Nanobody mutations at a helix-and-loop site on a bacterial cytoplasmic protein

The site on this target, a bacterial cytoplasmic protein, poses a problem of mixed chemistry. Its helices carry glutamates beside aromatic side chains, while its loops offer prolines, a cysteine and exposed backbone. A binder has to cover the nonpolar surface without stripping water from polar groups that it cannot then satisfy.

Target sequence, possibly a single domain of the protein: MKKAAILTFTSEKSVFFHALINVIDMKDKGMDTILILEGASTKFLEDMVREDRDFHQLYLKLKERAIIGAICFACSKMTKTLELAESEFLPICGSLEGHVPLNEYVEAGYQIITF

Starting nanobody sequence: QVQLQESGGGLVQAGGSLRLSCAASGGTYGIQAMAWFRQAPGKAREFAAGILWHIGTTDYEDSVKGRFTISRDNAKNTMYLQMNSLKPEDTAVYYCAAGLDVGSSGLSKPEKYDYWGKGTQVTVSS

Predicted starting complex, target first:
Amino acid sequence: MKKAAILTFTSEKSVFFHALINVIDMKDKGMDTILILEGASTKFLEDMVREDRDFHQLYLKLKERAIIGAICFACSKMTKTLELAESEFLPICGSLEGHVPLNEYVEAGYQIITF
Amino acid sequence: QVQLQESGGGLVQAGGSLRLSCAASGGTYGIQAMAWFRQAPGKAREFAAGILWHIGTTDYEDSVKGRFTISRDNAKNTMYLQMNSLKPEDTAVYYCAAGLDVGSSGLSKPEKYDYWGKGTQVTVSS
């Protein structure tokens, strides 16, 4: 099975949108695919979780498919979305100086694709 | 500081099953891996099963492969050990451990684990 980790750092909604539609499509096509929210992309948790925001419908698809693999602890603190991730029971990771250790994904055979 | 609390131990006949739980609390976002170690009377503590917390990669001691299954529920910060086809030699105190910097190659190494539970007794009668 092919494995891909979609890693987002972008602050741009249009780039983030493309990350979301691709990770969903890859999962639906049988890939072992996960989404990692890092950096400025953690701010988009508001647009995902809030019912009337741009990414809410895509977020429901992400949750249904268990695609979200990690939300960066340090970065979600900086973008003030940590409590939102907690209330959604999302997987929050900070084991590398407060951030997500990409080494674990590479060692597990994931191809890292960044947005 | 991370606190670990095991549950689910007990007495079971050979061939039976038990499910252990380990609930983690405190500063859990730094946890990289969790594991089950076991210690039989008069023996050294030995690795049974481990899991990389976020990615879910697992490792097992050879004597338990195919019989034990480690899993986790990240939302509840809880690790599980499903133990099937239990044998008298599985009798031990089972300890939950959590490590902040373990890596996939360190899952079986007790020195990689920073936090330990008090243990839960598993006794398998013949």

Numbering is sequential along each chain and follows no antibody scheme. All structures and binding changes described here are computed predictions, not experimental observations. Each mutant is made from the running best, initially the starting nanobody, and compared with it.

For the binder in complex with the target, Ser104→Tyr in CDR3 is predicted to reduce affinity. The serine hydrogen-bonds to Glu107 on a target helix, whereas the tyrosine mutant cannot be placed reliably on the target. Losing that small polar partner may contribute. The starting design is kept.

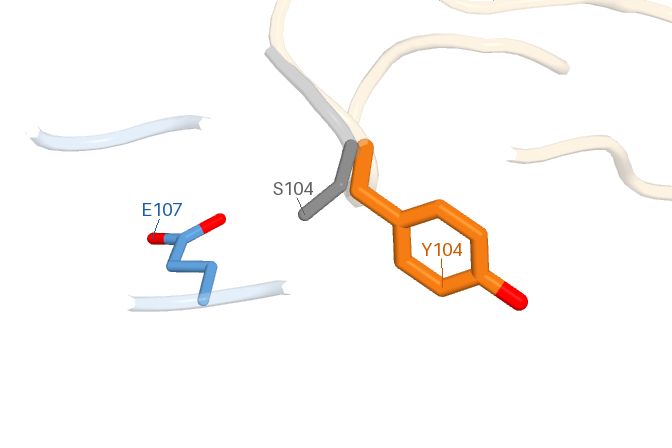
Ser104→Tyr overlaid on the earlier pose near target Glu107, with the old side chain gray, the new one orange and target residues blue. Here and below, any dashes link polar atoms that lie close in one sampled model; some don't hold up in repeat predictions, and the text doesn't count them.

If Gln32→Arg, His54→Leu and Ser104→Tyr are introduced together, the predicted verdict for binding is improvement. In CDR1, Gln32 hydrogen-bonds to target Glu104; arginine makes this a salt bridge and also bonds to the backbone of target Ser95. In CDR2, leucine gives up the histidine's hydrogen bond to the target Ile92 backbone, but extends its packing from target Cys93 to Pro101, Glu104 and Tyr105. Binder Tyr104 finds no lasting partner. Charge pairing and wider nonpolar contact plausibly explain the gain, though neither is isolated. All three mutations enter the running best.

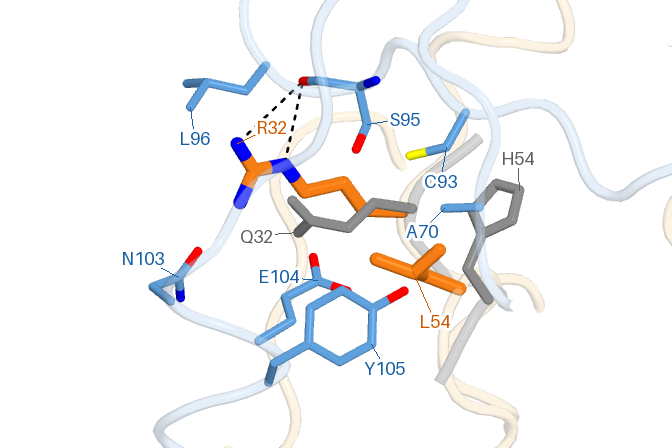
His54→Leu and Gln32→Arg, with target residues including Cys93, Ser95, Glu104 and Tyr105.

Tyr29→Glu with Leu54→Asn is a heavy loser for predicted binding. In CDR1, Tyr29 rests against target Phe73 and Ile92, hydrogen-bonds to Glu86, and pairs its backbone with those of Gly94 and Ser95. The mutant has no dependable modelled position. Both replacements bring polar groups to largely nonpolar surfaces, so either could be responsible.

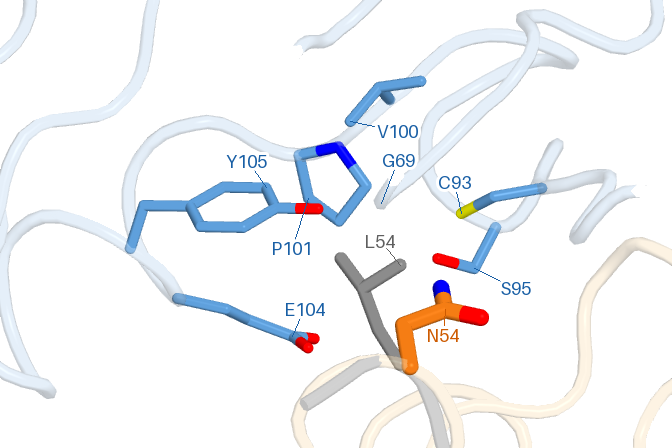
Leu54→Asn overlaid on the earlier pose, with target residues including Cys93, Pro101, Glu104 and Tyr105.

With Leu52→Arg in CDR2, the binder is expected to bind the target more avidly. Leucine makes no stable contact, while the longer, positive arginine forms a salt bridge with target Glu104. Binder Tyr104 also comes to lie against target Glu107. This single mutation earns the credit, probably by complementing the acidic helix, and it is carried forward.

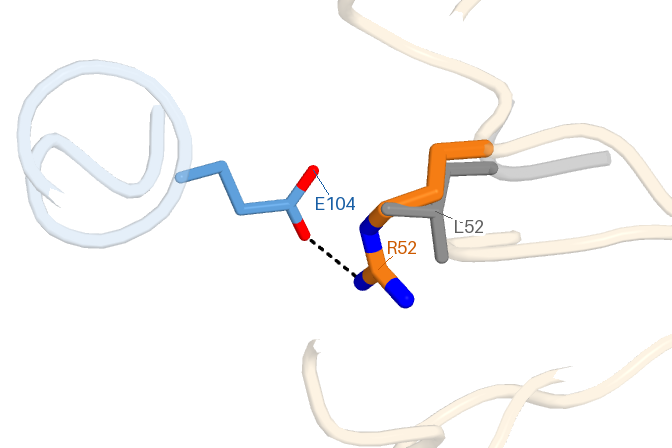
Leu52→Arg beside target Glu104.

In the modelled complex, Leu54→Thr is an affinity-reducing change. Leucine spans target Cys93, Pro101, Glu104 and Tyr105, but the shorter, more polar threonine reaches only Cys93. New contacts of binder Ile55 with target Tyr110 and of binder Asn74 with target Pro91 apparently do not compensate, and leucine stays.

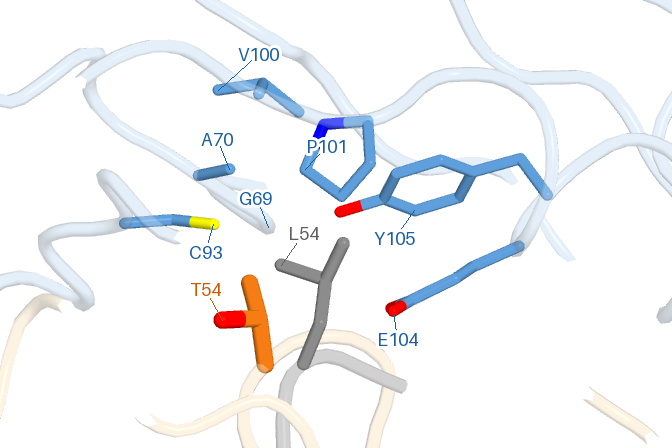
Leu54→Thr, with target residues including Cys93, Pro101, Glu104 and Tyr105.

If Tyr29→Ile and Arg52→Lys are introduced, the computed verdict is severe impairment. No reliable complex emerges. Isoleucine lacks the ring that meets target Phe73 and the hydroxyl available to Glu86, while lysine keeps the charge but offers target Glu104 less reach and fewer hydrogen-bond donors. The two effects cannot be separated.

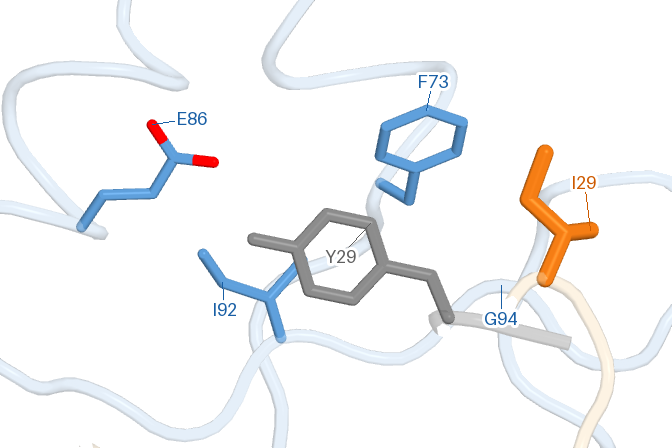
Tyr29→Ile overlaid on the earlier pose, with target Phe73, Glu86, Ile92 and Gly94.

Leu54→Val is a loser for predicted binding, and by a wide margin. Valine touches the same target residues as leucine, namely Cys93, Pro101, Glu104 and Tyr105, so the contacts do not explain the loss. A shorter side chain that branches at the β-carbon, next to the backbone, may fit them less snugly.

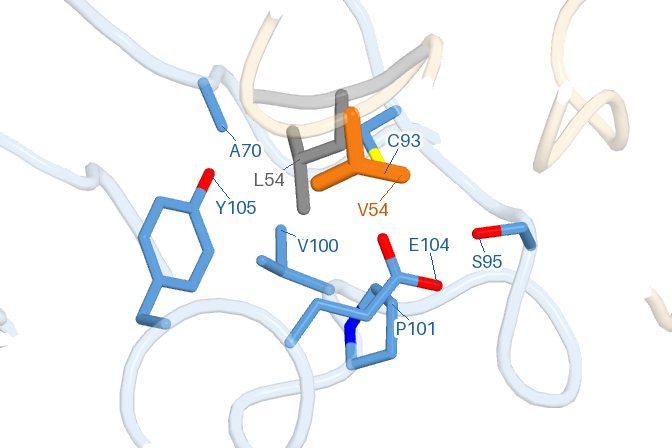
Leu54→Val, with target residues including Cys93, Val100, Pro101 and Tyr105.

With Gly30→Asn, Arg32→Leu and Tyr104→Ile, the binder is expected to bind less avidly. Binder position 30 only grazes target Gly94 and Ser95 in either form, and Ile104 sits against target Glu107 as tyrosine does. Leu32 still touches target Ser95 and Glu104, but loses the hydrogen bond, the salt bridge and the contact with Pro101. That is the likeliest cause, although it is not tested alone.

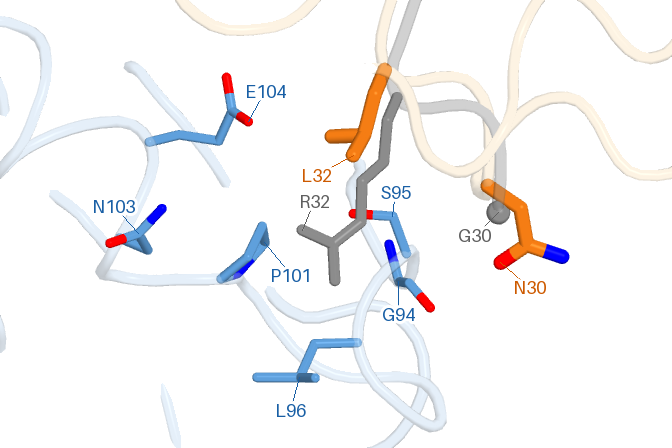
Arg32→Leu and Gly30→Asn, with target residues including Gly94, Ser95, Pro101 and Glu104.

For the binder in complex with the target, Ile31→Tyr is predicted to reduce affinity sharply. Ile31 merely brushes target Ser95, yet the mutant has no well-defined placement. Direct contacts do not account for this. The isoleucine may instead support the shape of CDR1 between Tyr29 and Arg32.

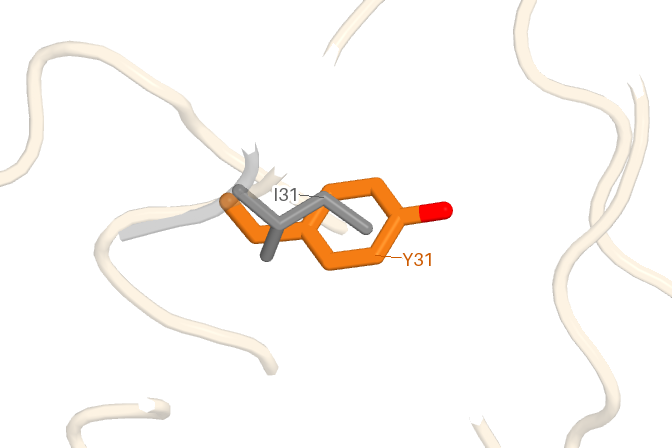
Ile31→Tyr overlaid on the earlier pose, with no target residue near enough to be drawn.

If Tyr29→Leu and Arg32→Ser are introduced, the predicted verdict is a large impairment. The mutant's position on the target is uncertain. Leucine cannot reproduce the tyrosine's aromatic contact with target Phe73 or its hydrogen bond to Glu86, and serine lacks the charge that pairs arginine with target Glu104. CDR1 may therefore lose its hold at either point or both.

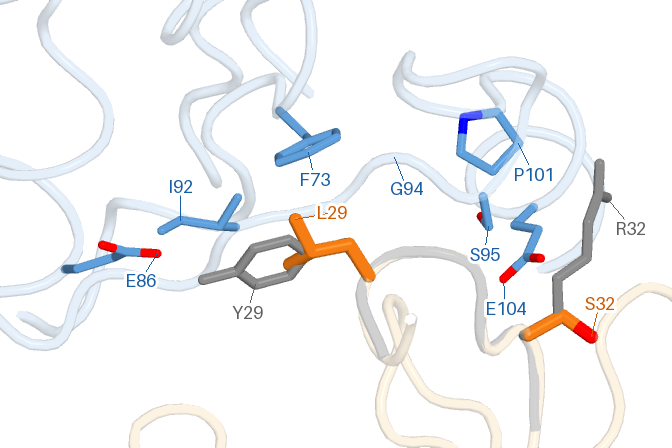
Tyr29→Leu and Arg32→Ser overlaid on the earlier pose, with target residues including Phe73, Glu86, Ser95 and Glu104.

Tyr104→Glu is about neutral for predicted binding. The tyrosine's contact with target Glu107 disappears and the glutamate finds no steady partner, while binder Ile55 picks up target Ala108. The ring seems to contribute little, and the new negative charge may simply face solvent. The running best keeps tyrosine.

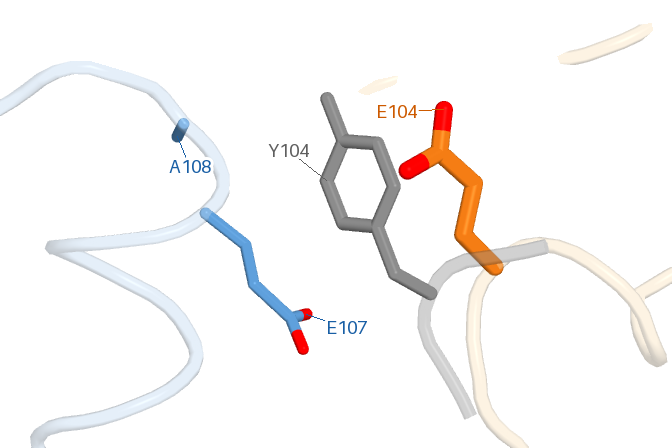
Tyr104→Glu near target Glu107 and Ala108.

With Ile31→Glu and Tyr104→Phe, the binder is expected to bind far less avidly. The original residues touch target Ser95 lightly and lie against Glu107, respectively, but the mutant's contacts cannot be assigned. Because binder position 104 tolerates glutamate, removing a hydroxyl there seems the lesser change. Suspicion falls on placing a charge at position 31.

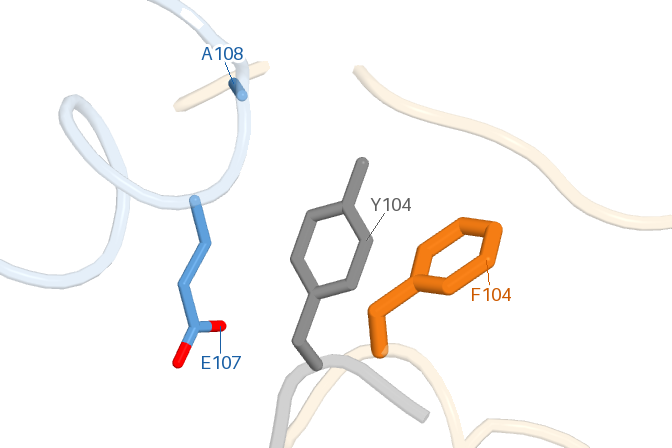
Tyr104→Phe overlaid on the earlier pose near target Glu107 and Ala108.

In the modelled complex, Leu54→Ile with Ile55→Leu is an affinity-reducing change. Ile54 keeps the leucine's target partners, and Leu55 retains target Tyr105 while adding Tyr110. No lost contact explains the result. Since the mutations only exchange isomers, side-chain shape is the probable issue.

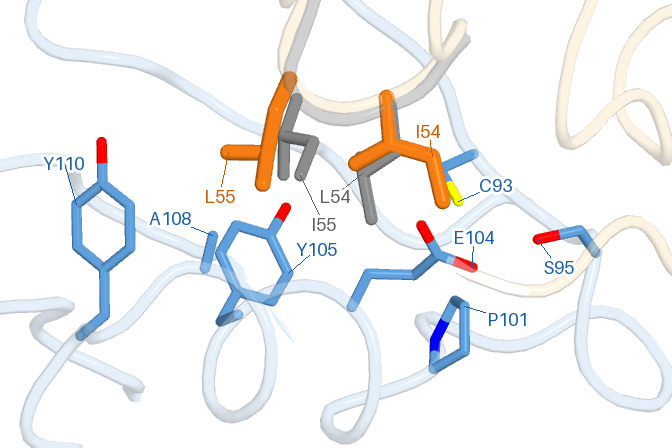
Leu54→Ile and Ile55→Leu, with target residues including Cys93, Pro101, Tyr105 and Tyr110.

If Leu54→Ile and Tyr104→Phe are introduced, the computed verdict is impairment. Ile54 again meets target Cys93, Pro101, Glu104 and Tyr105, and Phe104 stays against target Glu107, so the partners are unchanged. Isoleucine is not tested alone, but together with threonine and valine it suggests that β-branching suits binder position 54 poorly.

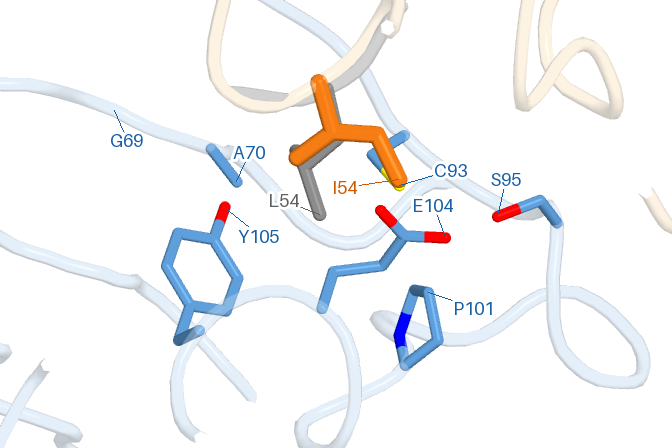
Leu54→Ile, with target residues including Cys93, Pro101, Glu104 and Tyr105.

The combination of Ala33→Lys, Tyr104→Ser and Asp114→Ser is a heavy loser for predicted binding. Of the original residues, only Tyr104 consistently touches the target, at Glu107, and the mutant yields no trustworthy complex. Ala33 in CDR1 and Asp114 in CDR3 may help to organize the binder's own loops, but the cause remains unresolved.

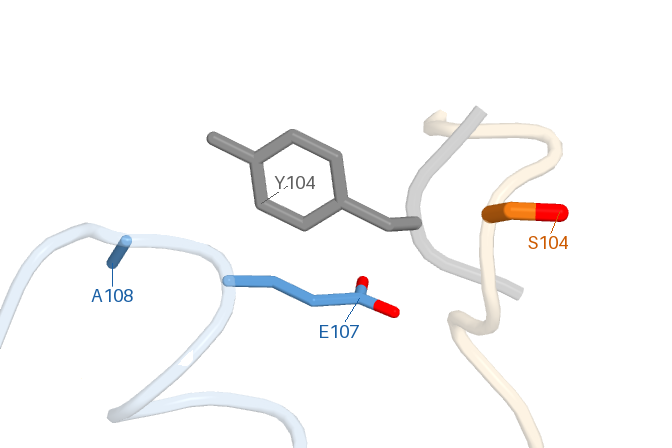
Tyr104→Ser near target Glu107 and Ala108.

With Gly30→Arg and Tyr104→Asn, the binder is expected to bind more avidly. Asn104 replaces packing against target Glu107 with a hydrogen bond, a natural pairing of amide and carboxylate. Arg30, like glycine, only skims target Gly94 and Ser95. Nearby, binder Tyr29 gains packing against target Gly94 but loses its Ile92 contact and its Glu86 hydrogen bond. The gain could reflect the new hydrogen bond, a shift in CDR1 or added positive charge near an acidic site. Both mutations are carried forward.

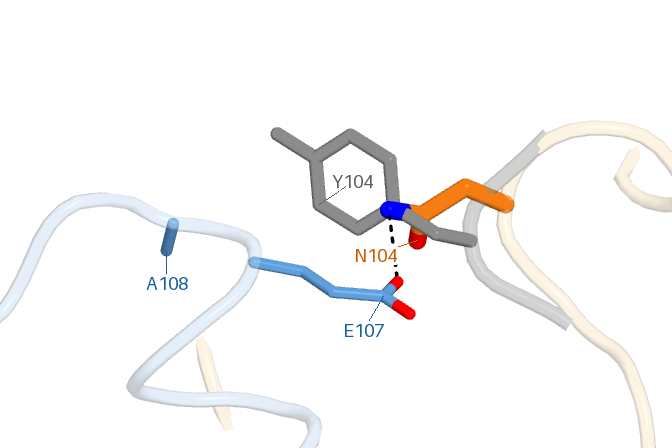
Tyr104→Asn near target Glu107 and Ala108.

This mutant is the overall best. It differs from the start by Gly30→Arg, Gln32→Arg, Leu52→Arg, His54→Leu and Ser104→Asn. It is predicted to bind far better than the starting nanobody, with moderate confidence in the modelled interface.

Final nanobody sequence: QVQLQESGGGLVQAGGSLRLSCAASGGTYRIRAMAWFRQAPGKAREFAAGIRWLIGTTDYEDSVKGRFTISRDNAKNTMYLQMNSLKPEDTAVYYCAAGLDVGNSGLSKPEKYDYWGKGTQVTVSS

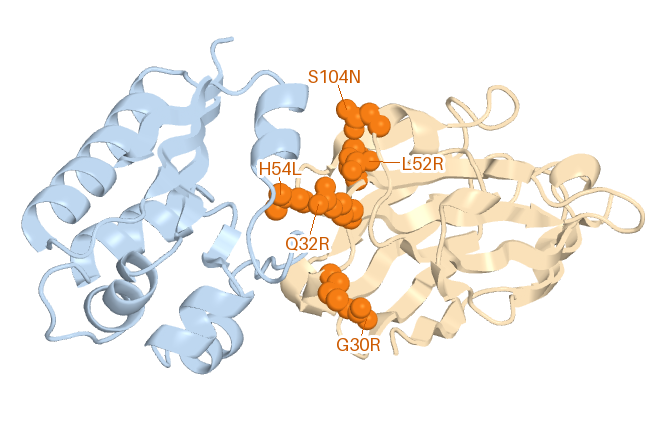
The whole final complex, with the target pale blue, the binder pale orange and side chains that differ from the start as orange spheres.

The predictions favor a binder that combines closely fitted nonpolar contacts with positive or hydrogen-bonding partners for the target's glutamates. In CDR2, leucine is preferred at position 54, covering target Cys93, Pro101, Glu104 and Tyr105, with Ile55 alongside and Arg52 forming a salt bridge to target Glu104. In CDR1, Tyr29 lies against target Phe73 and pairs its backbone with the Gly94–Ser95 loop. Binder Arg32 holds target Ser95 and Pro101, although its earlier salt bridge is not among the final contacts. Framework Ala75 adds a contact with target Phe89. Binder position 104 is more permissive, and a small hydrogen-bond donor facing target Glu107 appears to suit it.

The predictions argue against shortening or β-branching the side chain at binder position 54, replacing Ile31 with a bulky aromatic or acidic residue, and giving up Tyr29 or Arg32, though the evidence on those last two comes only from combined mutations. Loop residues that scarcely touch the target should not be assumed free to change.